The most distinctive residue at this site was a phenylalanine, a large aromatic side chain on a helix of the target, a putative quinol monooxygenase. All the structures and binding effects described here were computed, and none was measured.

Target sequence: MAANNEVVLIAEATALPGKHDDLRHAFDILVRQTRAEEGVNAFILHEARDKPGHFMLYEVYRDQSAVEAHFATAHFGAIVKALAEFAEGGVPRLTYYTETGS

Starting minibinder, 85 residues: MKYSKDEALQKILKILLKIVKGGPKSYKESDLREAARIAKENGFNLDYIKNMFLATLKVAFDPEDEDYRRLHDRIEKVFKEEISR

Folding the sequences together gives this model.
């Protein structure tokens, strides 16, 4: 596995009260569509065990160009719209990571 | 990569989301320029950030809406100008 160029992105969002299923559905669609992208090595949705409606995406991209290509897709546009409607604060919390090589 | 790239992306997304929520007439040109400037200063490819805006707004708005078409053209112009600076 050639990990030196890979980009790890962690995305978190919490659904508004009553919007858990709507946001989950939007994320399920995003996951399915994103996994078809060539530059995406992992894209795995998690929900917090003790906080229903709190979601986390573990995302691994081949390189920075793949991250930016993902941002330009229609399915990324759709999740941004869904977050505006269904998520607390209307935005995800995004954190970039660099693999340490361990 | 430092925290500035994470924060830059958050700020850019907040600008985009404000437009999505407010409609195609709700934008300020200064916000579009701020998004482009933040992207440039923090190492993002400006064409990709422009395309993120355009792809999102194409989903959010009616492509035959004149206000949307004006917004689309304004985004193209603002990002083109910031690439040139």
């Amino acid at each position: 596995m050639a990990a030196n160029n890979e980009v790890v992105l962690i995305a978190e969002a919490t659904a508004l009260p009553g919007k858990h299923d709507d946001l989950r559905h939007a994320f399920d669609i995003l996951v399915r569509q994103t996994r078809a992208e060539e530059g995406v090595n992992a894209f795995i949705l998690h929900e917090a065990r003790d906080k229903p409606g709190h979601f986390m995406l573990y995302e691994v991209y081949r390189d920075q160009s793949a991250v930016e290509a993902h941002f330009a897709t229609a399915h990324f546009g759709a999740i941004v719209k869904a977050l505006a409607e269904f998520a607390e604060g209307g935005v995800p919390r995004l954190t970039y990571y660099t693999e340490t090589g361990s | 990569m430092k925290y500035s790239k994470d924060e830059a992306l958050q700020k850019i997304l907040k600008i985009l989301l404000k437009i999505v929520k407010g409609g195609p007439k709700s934008y300020k040109e200064s916000d579009l320029r701020e998004a482009a400037r933040i992207a440039k200063e923090n190492g993002f490819n400006l064409d990709y950030i422009k395309n993120m805006f355009l792809a999102t707004l194409k989903v959010a708005f009616d492509p035959e809406d004149e206000d949307y078409r004006r917004l689309h053209d304004r985004i193209e112009k603002v990002f083109k100008e910031e690439i040139s600076r």

That phenylalanine was F71. The target's site ran from a mostly helical stretch, Q64 to A84, through a loop at G89 to P92 and into a strand at R93 to Y96. Each candidate was made from the best design so far, called the reference, and compared with it. All substitutions were in the binder, whose starting version could not be placed on the target with confidence.

## Candidate 1: L13→Y + N45→T

L13→Y in helix 1, together with N45→T in a loop, was predicted to be damaging. Neither this candidate nor the starting design had a reliable placement on the target, so there were no contacts to explain the difference. Both substitutions were dropped.

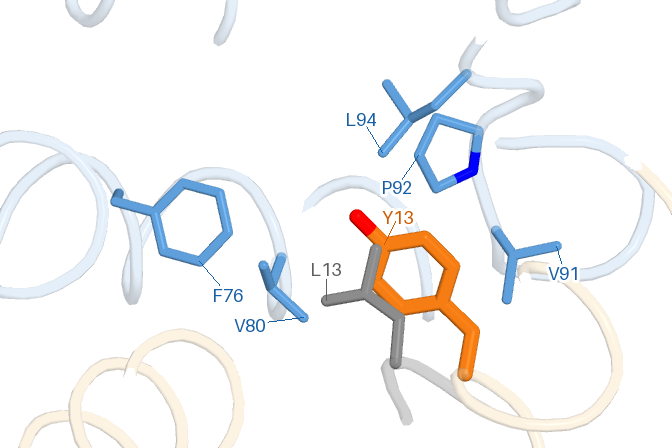
Binder L13→Y, with the old side chain in gray, the new one in orange, and target F76, V80, V91, P92 and L94 in blue. Here and below, any dashes link polar atoms that lie close in one sampled model; the text counts only contacts that most of the models share.

## Candidate 2: K14→A + A55→T

The predicted effect of K14→A + A55→T was positive, and the pair was kept. The binder now had a defined position on the target. In helix 1, A14 only grazed target V91. In helix 3, T55 lay against target A72, T73 and A74 and hydrogen-bonded to the backbone of A72.

Threonine offers a hydroxyl that alanine lacks, which suits a surface where small side chains leave the backbone accessible. Removing a long, charged lysine near a valine may also have helped, and neither substitution was tested alone.

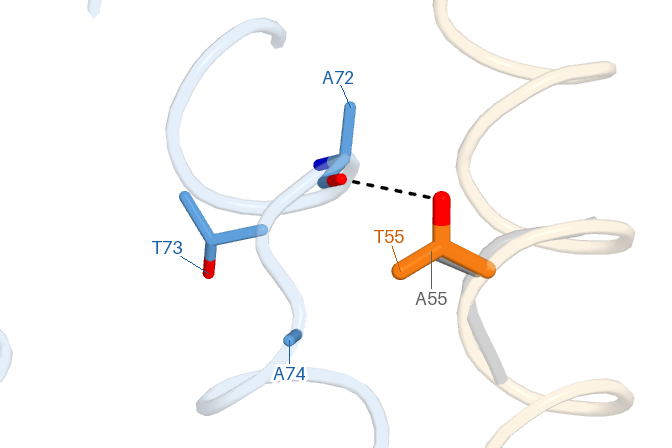
Binder A55→T with target A72, T73 and A74.

## Candidate 3: L13→V

L13→V was computed to be unfavorable. In the reference, this helix 1 leucine rested on target F76 and L94, bridging hydrophobic residues from a helix and the strand. With valine, the binder's placement became uncertain again. The shorter side chain probably could not span that gap, and L13 stayed.

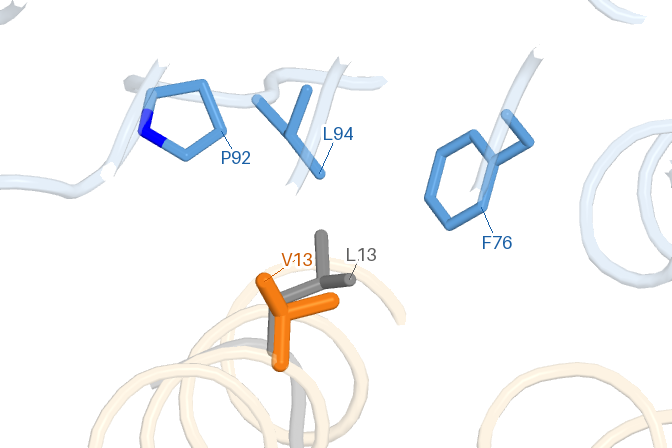
Binder L13→V beside target F76, P92 and L94.

## Candidate 4: L9→T + A60→K

L9→T + A60→K was predicted to be severely damaging and was discarded. Binder L9, in helix 1, had contacted target F71, L94 and Y96, while A60, in helix 3, had touched target K81. The candidate gave no dependable complex to inspect. Threonine may have been too small and polar for the hydrophobic cluster, or the new lysine may have been repelled by K81, or both.

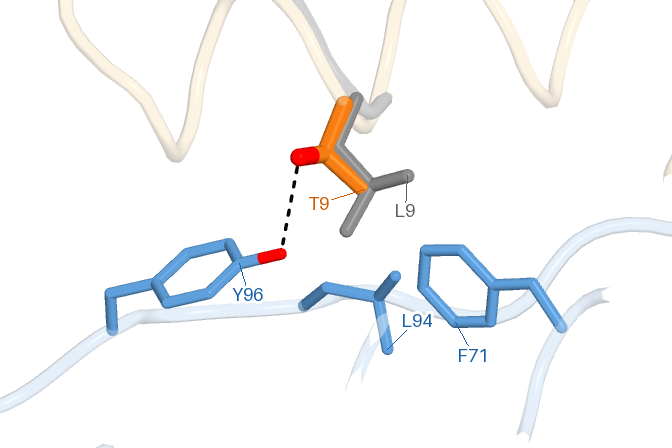
Binder L9→T with target F71, L94 and Y96.

## Candidate 5: L17→V

L17→V had a large positive predicted effect and entered the reference. The helix 1 leucine had contacted target V80, A84, G90 and V91. Valine kept A84, G90 and V91 but gave up V80, and binder L13 lost its contact with target L94.

Lost contacts do not by themselves explain a gain. One possibility is that leucine was too bulky against this alanine and glycine surface, and valine let the helix sit more comfortably. The same exchange had been unfavorable one turn away at position 13, so the preferred size depended on the local surface.

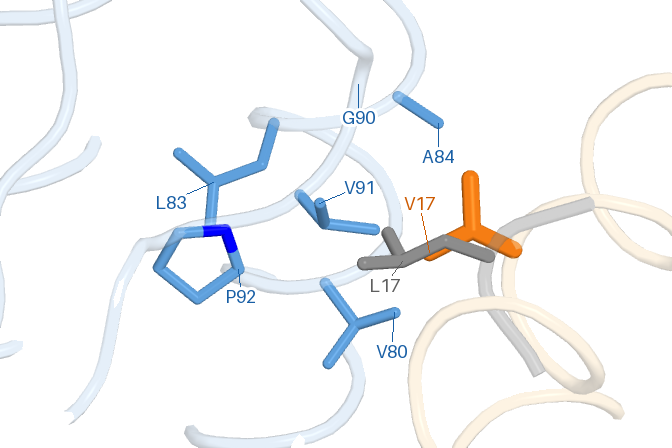
Binder L17→V among target V80, L83, A84, G90, V91 and P92.

## Candidate 6: L9→K

L9→K was computed to be strongly unfavorable and was not kept. Leucine had rested on target F71 and L94, whereas lysine lay against target Y96 and hydrogen-bonded to it. Nearby, binder K5 lost its contact with Y96, and binder D6 lost both its contact with target T95 and its hydrogen bond to the Y96 backbone. The new bond apparently could not repay the loss of hydrophobic packing and the disturbance to the start of helix 1.

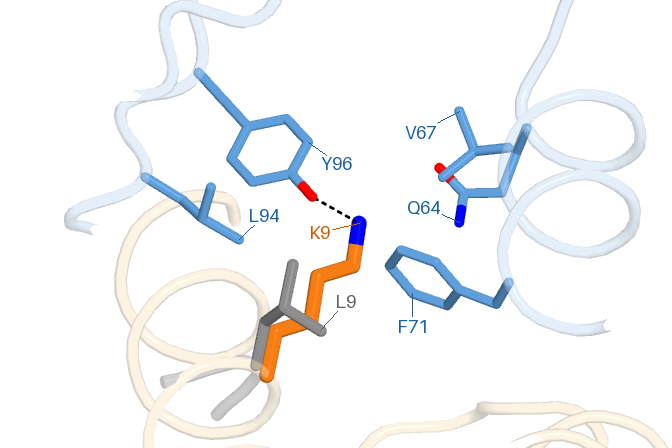
Binder L9→K with target Q64, V67, F71, L94 and Y96.

## Candidate 7: Q10→K + M52→A

For Q10→K + M52→A, the predicted effect was strongly negative. Binder Q10, in helix 1, had hydrogen-bonded to the backbone of target P92 and L94, and lysine found no lasting partner. Binder M52, in helix 3, had covered target F71 and F76, while alanine reached only F71.

An amide can both donate and accept hydrogen bonds, whereas lysine's side chain only donates, and flexible methionine fits well against aromatic rings. Either loss could have caused the decline. The reference was unchanged.

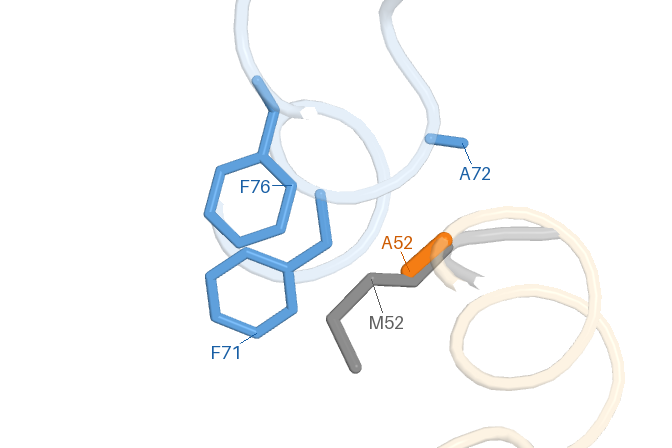
Binder M52→A near target F71, A72 and F76.

## Candidate 8: Y48→L

Y48→L was predicted to be advantageous and was carried forward. Both side chains at this helix 3 position lay against target E68 and A69, so the contacts did not reveal the cause. Leucine favors helices more than tyrosine does, and it may have supplied the same packing with less bulk to accommodate.

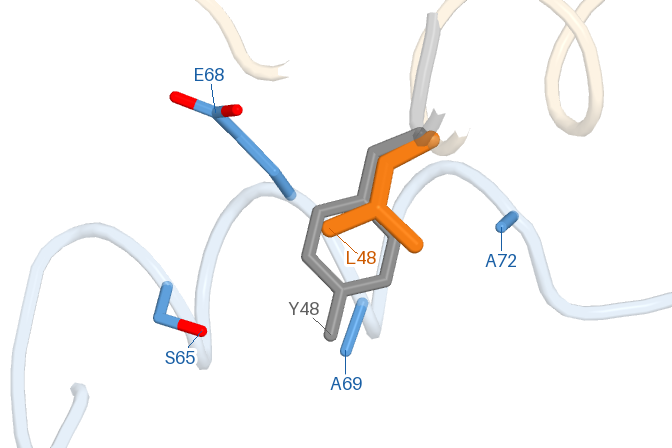
Binder Y48→L with target S65, E68, A69 and A72.

## Candidate 9: L9→I

L9→I was computed to be favorable, giving a new reference. Isoleucine kept leucine's contacts with target F71 and L94, and binder L13 regained its contact with L94. Moving the branch closer to the backbone may have let the neighboring binder side chains fit better around that target leucine. Unlike threonine and lysine, isoleucine also kept position 9 fully nonpolar.

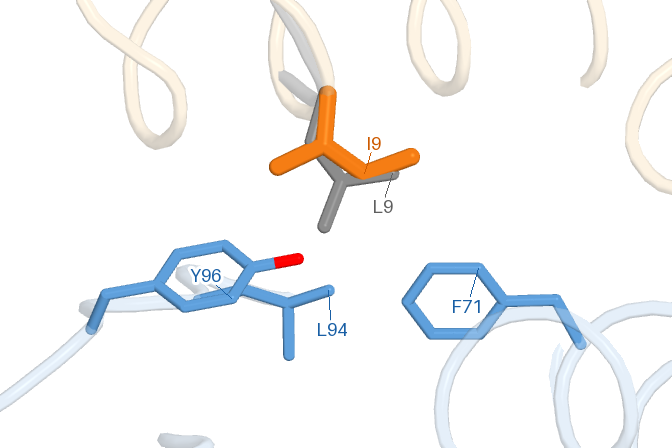
Binder L9→I beside target F71, L94 and Y96.

## Candidate 10: K21→R + F44→N

The combination K21→R + F44→N was predicted to be highly damaging and was rejected. In helix 1, R21 kept lysine's contact with target A84 and added a hydrogen bond to its backbone. In the loop, binder F44 had leaned on target E68, but asparagine made no persistent contact. Binder K5 also lost target Y96, and binder D6 lost target T95 and its bond to the Y96 backbone.

Removing the aromatic ring looked the likelier cause, though the paired change could not clear the arginine.

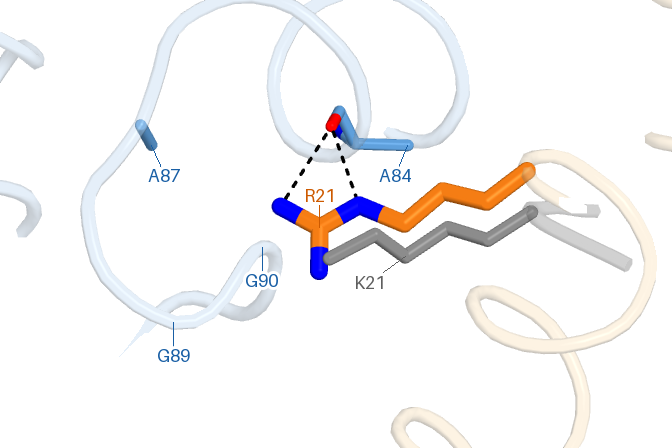
Binder K21→R with target A84, A87, G89 and G90.

## Candidate 11: F44→L

On its own, F44→L had a large negative predicted effect. Like asparagine, leucine failed to hold the contact with target E68. Helix 1 was affected again: K5 lost target Y96, D6 lost target T95, and I9 traded target L94 for Y96.

Hydrophobic character alone was thus not enough here. The phenyl ring may have both covered the nonpolar stem of E68 and braced helix 1 against the target's strand. F44 was retained.

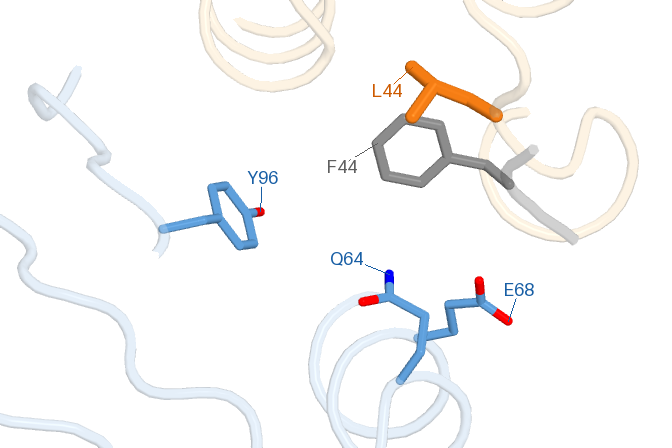
Binder F44→L near target Q64, E68 and Y96.

## Candidate 12: V20→Y

V20→Y was computed to be very unfavorable. The helix 1 valine had only brushed target K81 and A84. Tyrosine pressed against both and hydrogen-bonded to target E85, but binder V59, in helix 3, lost its contact with target A78. The large ring may have acted as a wedge, gaining local contacts while spoiling the fit of the neighboring helix. Valine stayed.

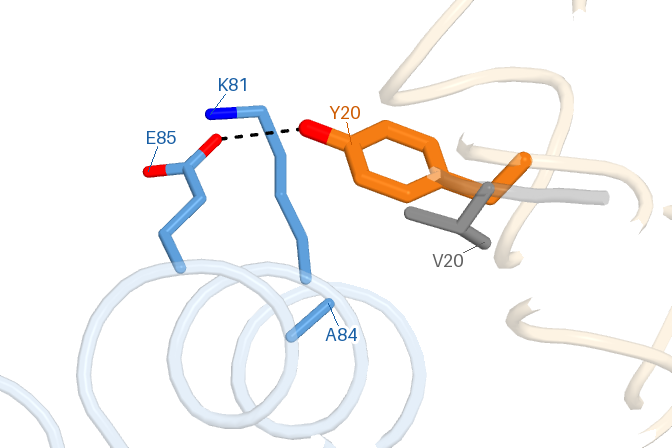
Binder V20→Y with target K81, A84 and E85.

## Candidate 13: D6→S + Q10→N

The predicted effect of D6→S + Q10→N was positive, and both helix 1 substitutions were adopted. Serine kept the hydrogen bond to the backbone of target Y96, while giving up aspartate's packing against T95 and Y96. Asparagine kept the bond to the backbone of target L94, lost the one to P92, and gained packing against L94.

Shorter polar side chains may have reached the strand's backbone with less strain, and serine avoided placing a charge against it. Their separate contributions remained unknown.

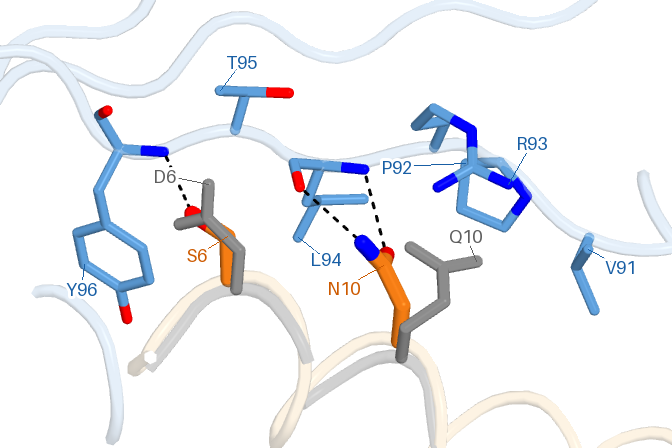
Binder D6→S + Q10→N along target V91, P92, R93, L94, T95 and Y96.

## Candidate 14: K11→R + I49→M

K11→R + I49→M was predicted to be tolerated, with essentially no change. Neither lysine nor arginine at position 11, in helix 1, engaged the target steadily. In helix 3, I49 had made no lasting contact, and methionine only skimmed target F71. The interface was little altered, and the reference stood.

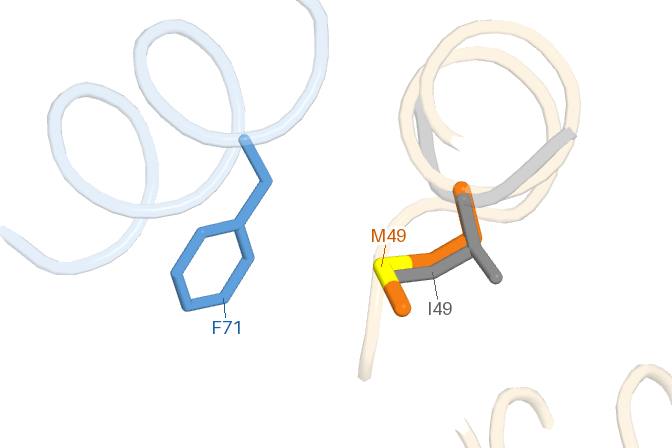
Binder I49→M with target F71.

## Candidate 15: E7→D + V78→A

E7→D + V78→A was computed to be about neutral. Binder positions 7, in helix 1, and 78, in helix 4, had no sustained contact with the target before or after, which probably explains why shortening them mattered so little. Neither substitution was carried forward.

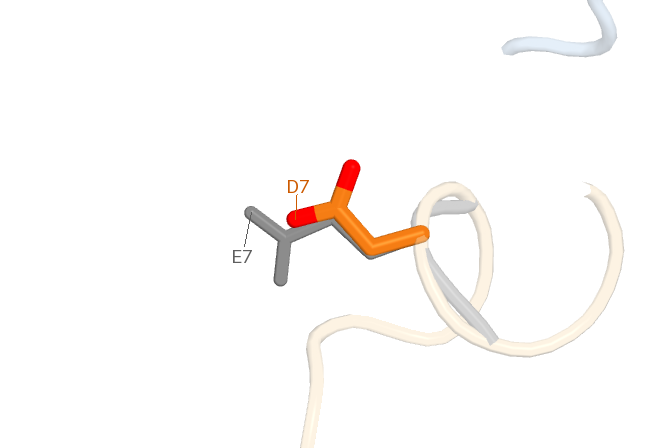
Binder E7→D, with no target residue close enough to be drawn.

## Candidate 16: I49→M

Tested alone, I49→M had no appreciable predicted effect and was not adopted. Methionine again just reached target F71, which isoleucine had not steadily touched. Such a glancing contact apparently added little at a ring already engaged by binder I9 and M52.

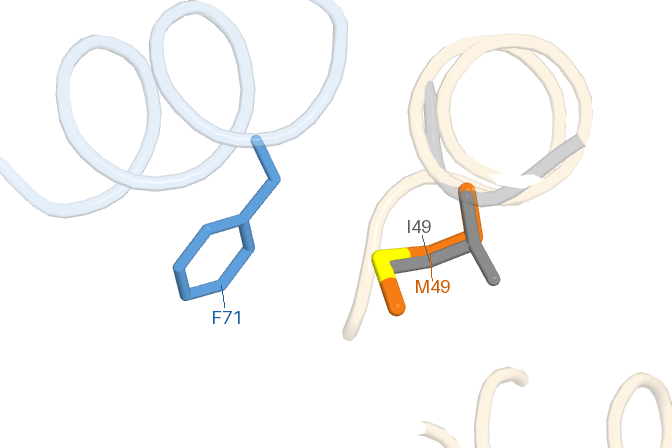
Binder I49→M as a single substitution, beside target F71.

## The resulting design

Candidate 13 was the best design overall, carrying D6→S + L9→I + Q10→N + K14→A + L17→V + Y48→L + A55→T. It was computed to be far more favorable than the start, and its interface was predicted with confidence.

Final sequence: MKYSKSEAINKILAILVKIVKGGPKSYKESDLREAARIAKENGFNLDLIKNMFLTTLKVAFDPEDEDYRRLHDRIEKVFKEEISR

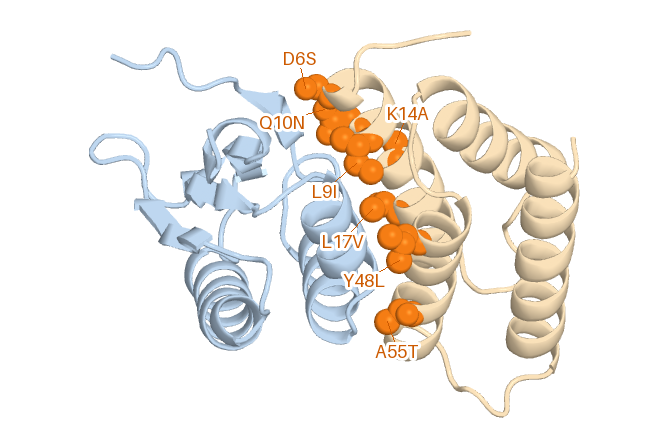
The whole final complex, with the target in pale blue, the binder in pale orange, and side chains that differ from the start as orange spheres.

## What this target wanted

The predictions favored a hydrophobic center built from binder helices 1 and 3. I9 lay on target F71 and L94, L13 on F76 and L94, and M52 on F71 and F76. These positions appeared to need nonpolar side chains with enough reach. At binder position 17, facing target A84, G90 and V91, the more compact valine was strongly preferred to leucine.

Around that center, the favored designs used short, uncharged polar side chains to hydrogen-bond to the target's backbone: S6 to Y96, N10 to L94 and T55 to A72. At target E68, the predictions preferred phenylalanine at binder position 44 and leucine at 48, while the backbone of binder N45 supplied a hydrogen bond. The rest of the modelled interface placed binder K5 on target Q64 and Y96, L16 on V80, K21 on A84, T56 on G77 and V80, V59 on G77 and A78, and A60 on K81.

The predictions argued against lysine at binder position 9, a shorter side chain at 13, a bulky ring at 20 and loss of the ring at 44. Threonine at 9, lysine at 10 or 60, tyrosine at 13 and alanine at 52 were also suspect, though each was tested only in a pair. A new hydrogen bond was no guarantee of a predicted gain: the candidates that added one at position 9, 20 or 21 all lost contacts elsewhere and were computed to be strongly unfavorable.